Side-chain swaps in an antibody against an ABM domain-containing protein

The target is an ABM domain-containing protein from Vibrionaceae: MENVIEIVQFKLKEGTDTAQFLADSEATLSFITKSEGFLYRSLSLNEETLQWTDVTYWKTMENAKAAFDDFMKHEQAQQMVSHIEENSVVMSHGVVKMDAMSKCT

The starting antibody Fv, with heavy (H:) and light (L:) chains each numbered sequentially: VH: QVQLVQSGAEVKKPGASVKVSCKAFGYTFTLYSIHWVRQAPGQGLEWVGWIDPKSGETNYAQKFQGRVTMTRDTSISTAYMELSRLRSDDTAVYYCARKALLFGVLDIWGQGTMVTVSS VL: DIQMTQSPSSVSASVGDRVTIACRASESSRNFLNWYQQRPGKAPQLLIYAVDSLASGVPSRFSGSGSGTDFTLTINSLQPEDFATYYCQQYQGGGITFGGGTKLEIK

Every structure and outcome here is a computed prediction, not a measurement.

The first variant is H:Tyr32→Glu/H:Ala100→Lys/L:Gly94→Ala. In the starting design, H:Tyr32 rests against target Gln78 and hydrogen bonds to it, H:Ala100 grazes target Glu86, and L:Gly94 has no consistent partner. Here's what the trio does: it lowers predicted affinity. No reliable binding position emerges, so the new contacts are unknown. Losing the tyrosine ring or adding charges at the interface could be responsible. The start remains the incumbent, the best design so far and the basis for the next variant.

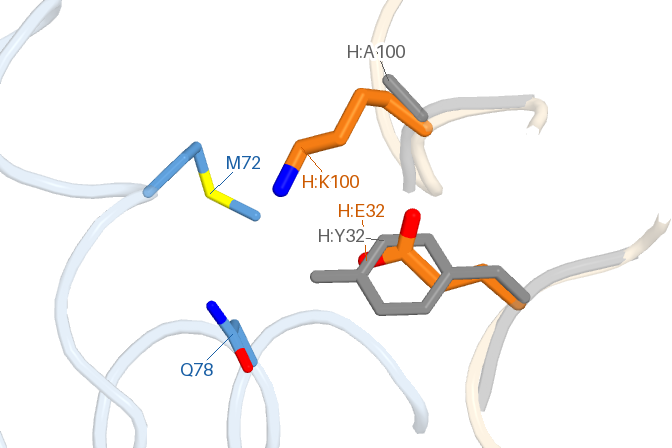
H:Tyr32→Glu/H:Ala100→Lys overlaid on the earlier pose, with old side chains gray, new ones orange, and target Met72 and Gln78 blue. Each close-up shows one of several predicted models, with close polar atoms joined by dashes; the description keeps to bonds found in a majority of the models.

H:Phe103→Asn changes a residue in CDR-H3, the third heavy-chain binding loop. Its ring lies against target Phe68 and Met91, while its backbone hydrogen bonds to target Glu86. Compared with the incumbent, the swap produces looser predicted binding. The complex becomes uncertain, plausibly because a small polar amide cannot cover a greasy patch as a ring does.

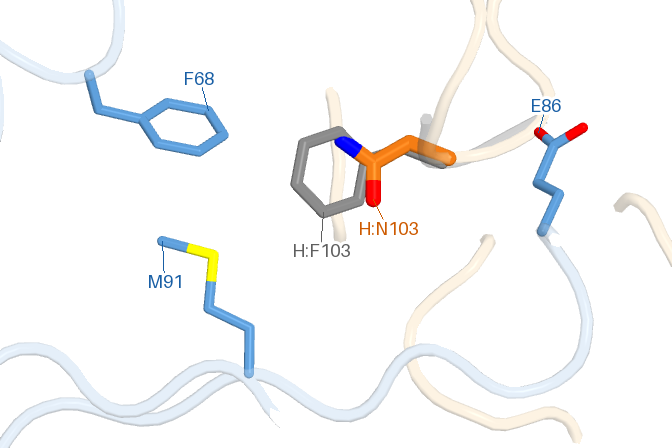
H:Phe103→Asn overlaid on the earlier pose, with target Phe68, Glu86 and Met91.

H:Tyr32→Arg/L:Arg30→Gly/L:Leu54→Asp replaces the tyrosine at target Gln78 and residues that brush target Asn87 and Asp69, respectively. This variant is expected to bind worse. Its placement is unresolved. The tyrosine has the most contact to lose, but the other swaps also alter charge and may share the blame.

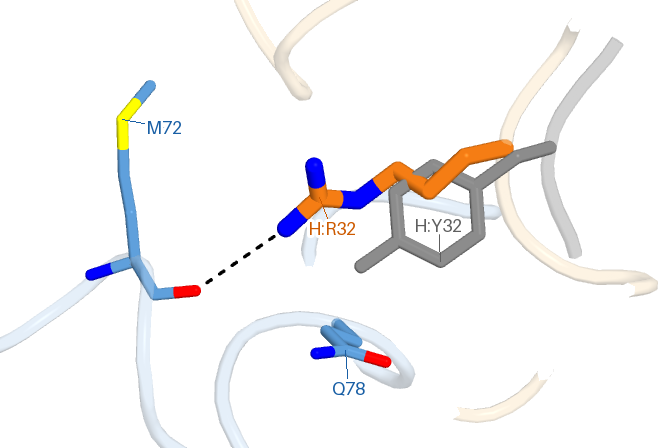
H:Tyr32→Arg with target Met72 and Gln78.

In L:Tyr91→Phe/L:Gly93→Asn, the original tyrosine leans on target Glu86 and the glycine skims target Asn87. By prediction, the pair leaves the antibody binding about as tightly, and the incumbent stays. L:Phe91 keeps the Glu86 contact, while L:Asn93 finds no lasting partner. The tyrosine's hydroxyl therefore looks dispensable.

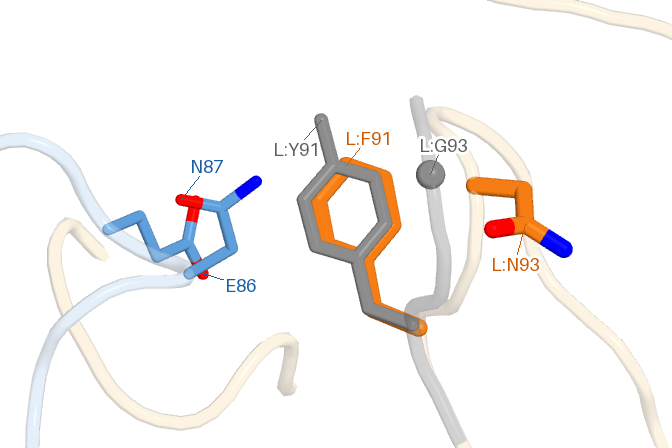
L:Tyr91→Phe/L:Gly93→Asn with target Glu86 and Asn87.

L:Leu54→His alters a CDR-L2 residue in marginal contact with target Asp69. The swap keeps predicted affinity essentially unchanged and is not adopted. The histidine does not consistently reach the target, suggesting that this position is too peripheral to matter much.

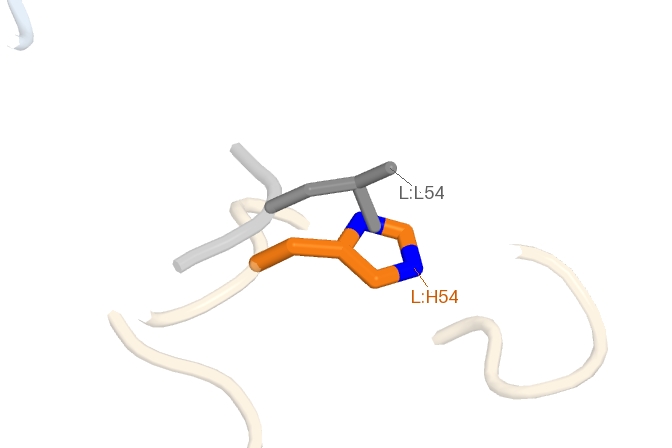
L:Leu54→His, with no target residue near enough to draw.

H:Gly104→His adds a side chain where the CDR-H3 backbone hydrogen bonds to target Glu86. Set against the incumbent, it gives looser modelled binding, with no dependable arrangement of the complex. Glycine fits tight spaces and allows unusual backbone angles, and the loop may need either property to reach Glu86.

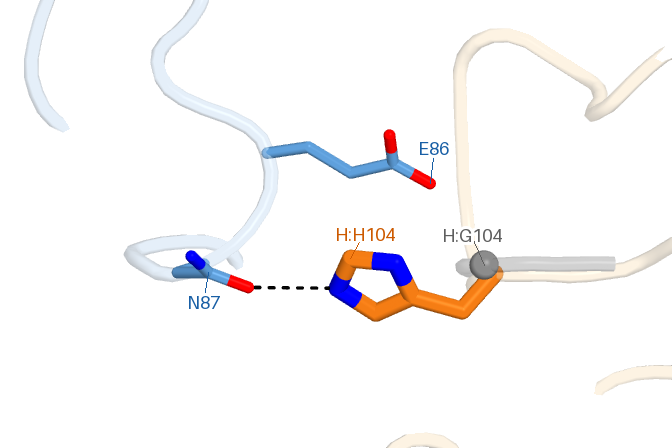
H:Gly104→His with target Glu86 and Asn87.

H:Leu101→Lys/H:Leu102→Asn exchanges neighboring leucines that both touch target Val81, the first also meeting target Gln78. The variant is predicted to bind worse, and its contacts cannot be assigned. Valine's side chain offers only hydrocarbon, so a charge and an amide would probably give up favorable contact with water for little return.

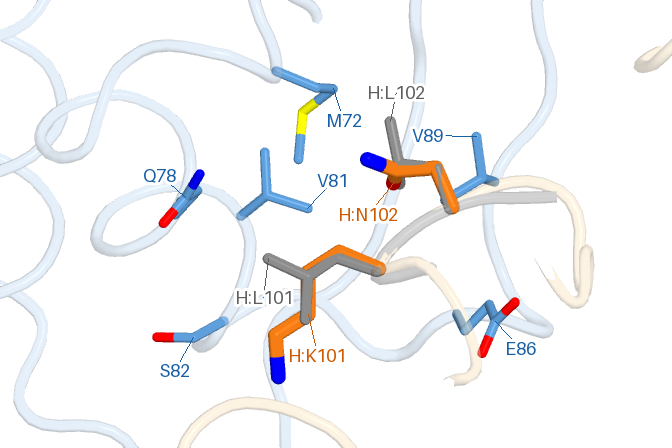
H:Leu101→Lys/H:Leu102→Asn overlaid on the earlier pose, with target Met72, Gln78, Val81, Ser82, Glu86 and Val89.

Next comes H:Gly104→Asp/L:Phe32→Tyr/L:Tyr49→Thr. The glycine's backbone bonds to target Glu86, L:Phe32 sits against target Val89, and the framework residue L:Tyr49 touches target Phe68 while hydrogen bonding to target Asp69. These swaps are expected to leave the antibody binding less tightly. No clear binding geometry results. An aspartate beside Glu86 could repel it or crowd the loop, though the light-chain swaps may also contribute.

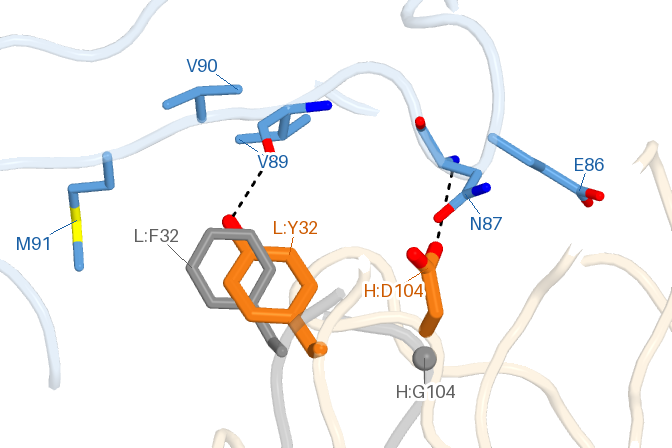
L:Phe32→Tyr/H:Gly104→Asp with target Glu86, Asn87, Val89, Val90 and Met91.

H:Leu101→Gly/H:Leu102→Arg returns to the leucines over target Gln78 and Val81. Here's what this pair does: it lowers computed affinity. The antibody's position is again uncertain. Removing one side chain and charging the other likely strips the nonpolar cover from Val81.

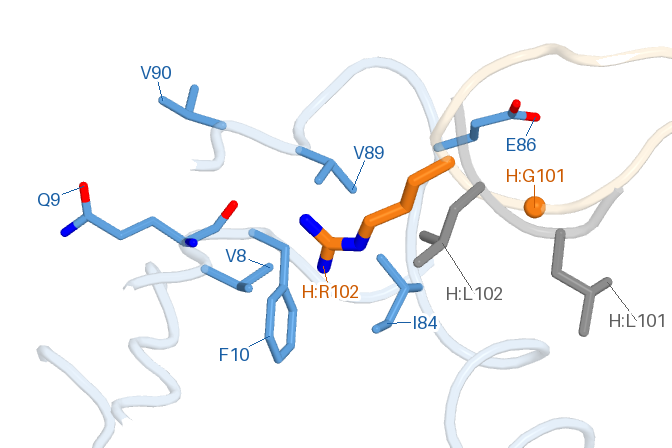
H:Leu101→Gly/H:Leu102→Arg overlaid on the earlier pose, with target residues including Phe10, Ile84, Glu86 and Val89.

H:Leu101→His/L:Asn31→Gln/L:Ser53→Asn changes the leucine on target Gln78 and Val81, plus two light-chain residues with no regular target contact. Compared with the incumbent, it produces far tighter predicted binding and takes its place.

H:His101 retains the leucine's partners, reaches target Ser82 and adds a backbone hydrogen bond with Gln78. L:Gln31 lightly touches target Asn87, as L:Asn53 does target Lys65 and Phe68. In CDR-H1, H:Tyr32 loses its hydrogen bond to Gln78, but H:Thr28 now hydrogen bonds to target Glu75 and H:Leu31 settles against that glutamate. Histidine's flat, polar ring may suit this partly polar stretch of helix, although none of the three swaps is tested alone.

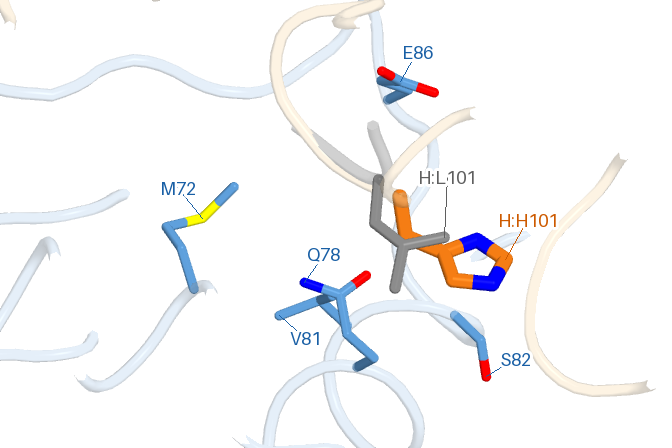
H:Leu101→His with target Met72, Gln78, Val81, Ser82 and Glu86.

H:Leu31→Ser/H:Tyr32→Met acts on CDR-H1, where the leucine spans target Glu75, Gln78 and Gln79 and the tyrosine still rests on Gln78. This variant is predicted to bind far worse, with no trustworthy placement. A short serine and a flexible methionine probably cannot reproduce the broad surface that lies along the helix.

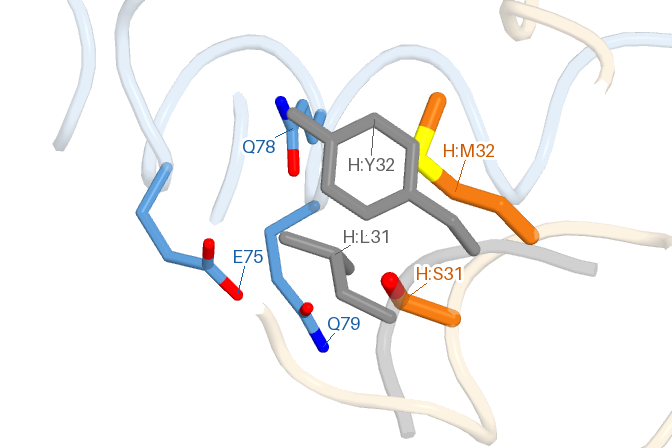
H:Leu31→Ser/H:Tyr32→Met with target Glu75, Gln78 and Gln79.

H:His101→Leu/L:Arg30→Asn/L:Tyr91→His replaces the histidine at target Gln78, Val81 and Ser82, the arginine grazing target Asn87, and the tyrosine against target Glu86. The combination is expected to leave the antibody binding far less tightly.

H:Leu101 meets only Gln78 and Val81, L:Asn30 still grazes Asn87, and L:His91 merely brushes Glu86 and Asn87. H:Tyr32 regains its hydrogen bond, while H:Thr28 and H:Leu31 let go of target Glu75. This reversal suggests that H:His101 helps seat CDR-H1, though reduced packing at light-chain position 91 could also be costly.

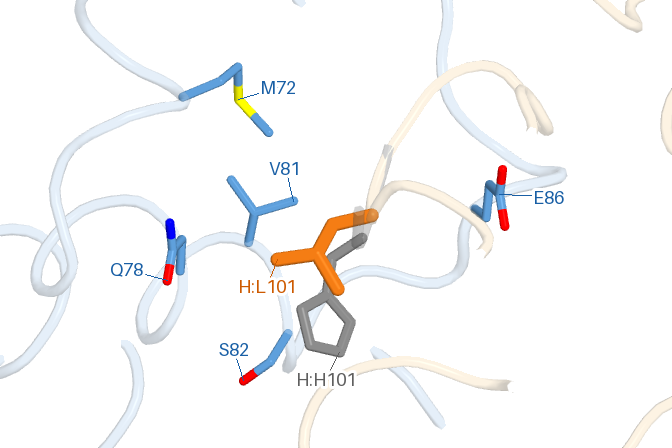
H:His101→Leu with target Met72, Gln78, Val81, Ser82 and Glu86.

L:Tyr49→Leu changes only the framework tyrosine that touches target Phe68 and hydrogen bonds to target Asp69. The swap raises predicted affinity, making this variant the incumbent. Leucine gives up the hydrogen bond but contacts both Phe68 and target Met72. Meanwhile, H:Leu102 trades Met72 for target Ile84 and Glu86, and L:Asp52 forms a salt bridge with target Lys65. The benefit may come from this wider adjustment as much as from leucine itself.

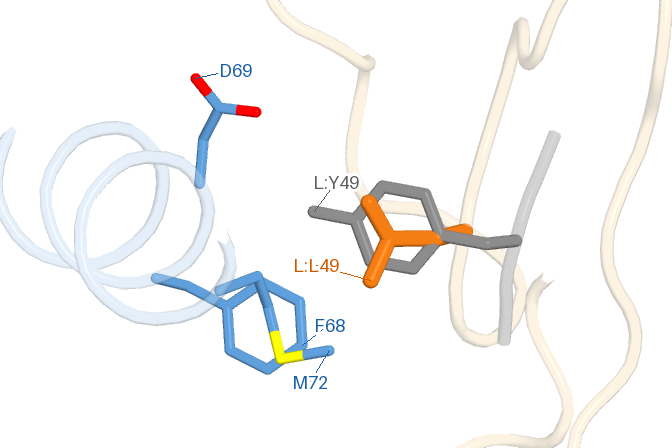
L:Tyr49→Leu with target Phe68, Asp69 and Met72.

In H:Ala100→Leu/L:Gly93→Asn, the outgoing alanine only just reaches target Met72, Gln78 and Glu86, and the glycine now has no stable contact. The variant is predicted to bind better, and both swaps carry forward. H:Leu100 nestles against Met72 and Gln78, and H:Tyr32 gains contact with target Glu75. Since L:Asn93 has no consistent partner, leucine filling spare room is the likelier explanation, though its effect is not isolated.

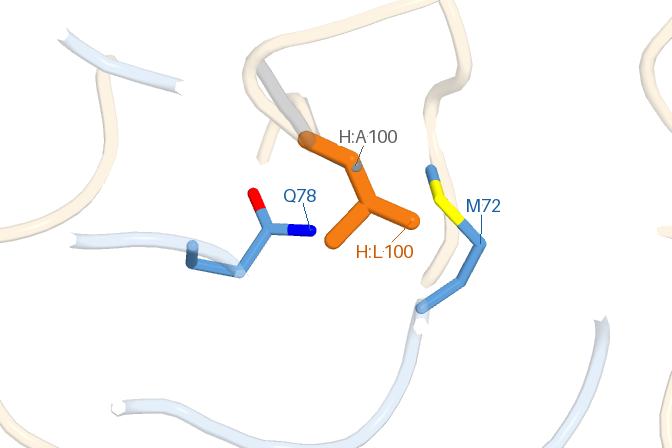
H:Ala100→Leu with target Met72 and Gln78.

L:Leu49→Tyr puts tyrosine back where leucine touches target Phe68 and Met72. Compared with the incumbent, it produces roughly equivalent predicted binding, so leucine stays. Tyrosine contacts Phe68 and recovers its bond to target Asp69, while H:Phe103 loses target Met91 and L:Asn53 loses a hydrogen bond to target Lys65. Leucine's earlier advantage seems to depend on the surrounding sequence, for reasons the contacts do not settle.

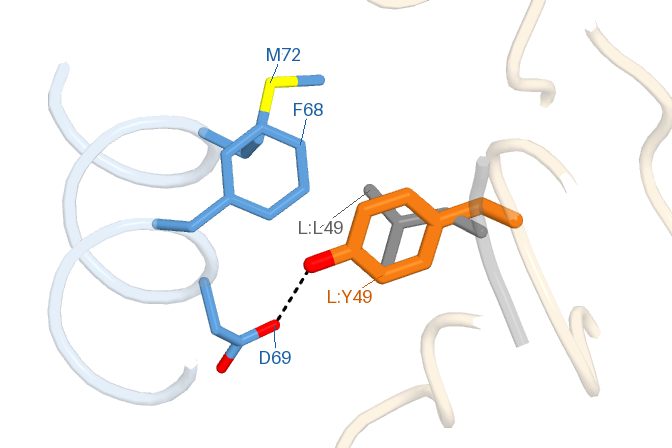
L:Leu49→Tyr with target Phe68, Asp69 and Met72.

The best design overall carries H:Ala100→Leu/H:Leu101→His/L:Asn31→Gln/L:Tyr49→Leu/L:Ser53→Asn/L:Gly93→Asn. It has a confidently modelled interface and is predicted to bind far better than the start.

Its sequence is: VH: QVQLVQSGAEVKKPGASVKVSCKAFGYTFTLYSIHWVRQAPGQGLEWVGWIDPKSGETNYAQKFQGRVTMTRDTSISTAYMELSRLRSDDTAVYYCARKLHLFGVLDIWGQGTMVTVSS VL: DIQMTQSPSSVSASVGDRVTIACRASESSRQFLNWYQQRPGKAPQLLILAVDNLASGVPSRFSGSGSGTDFTLTINSLQPEDFATYYCQQYQNGGITFGGGTKLEIK

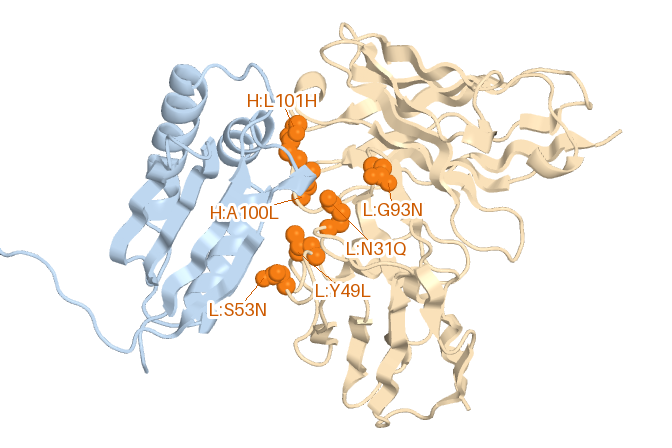
The final complex, with the target pale blue, the binder pale orange and side chains that differ from the start as orange spheres.

Against this target, the predictions favor an interface centered on CDR-H3. That means nonpolar bulk at H:Leu100 for target Met72 and Gln78, a polar ring at H:His101 for target Gln78, Val81 and Ser82, and a greasy H:Leu102 for target Val81 and Ile84. The aromatic H:Phe103 covers target Phe68, Met72 and Met91. Target Glu86 takes a salt bridge from H:Lys99 and backbone hydrogen bonds from H:Phe103 and H:Gly104. Within this loop, only the preferences for H:Phe103 and H:Gly104 rest on single swaps.

Around that core, the favored design keeps large side chains at H:Leu31 and H:Tyr32, with H:Thr28 hydrogen bonding to target Glu75. The light chain supplies rings at L:Phe32, against target Val89 and Met91, and L:Tyr91, against target Glu86, where phenylalanine also appears to serve. Leucine or tyrosine at light-chain position 49 covers target Phe68, and the polar L:Asp52, L:Asn53 and L:Ser56 meet target Lys65 or Lys73.

The predictions argue against replacing H:Phe103 with a small polar residue, adding bulk or charge at H:Gly104, trading H:Leu102 and its neighbor at 101 for charged or small residues, or giving up the large side chains of CDR-H1.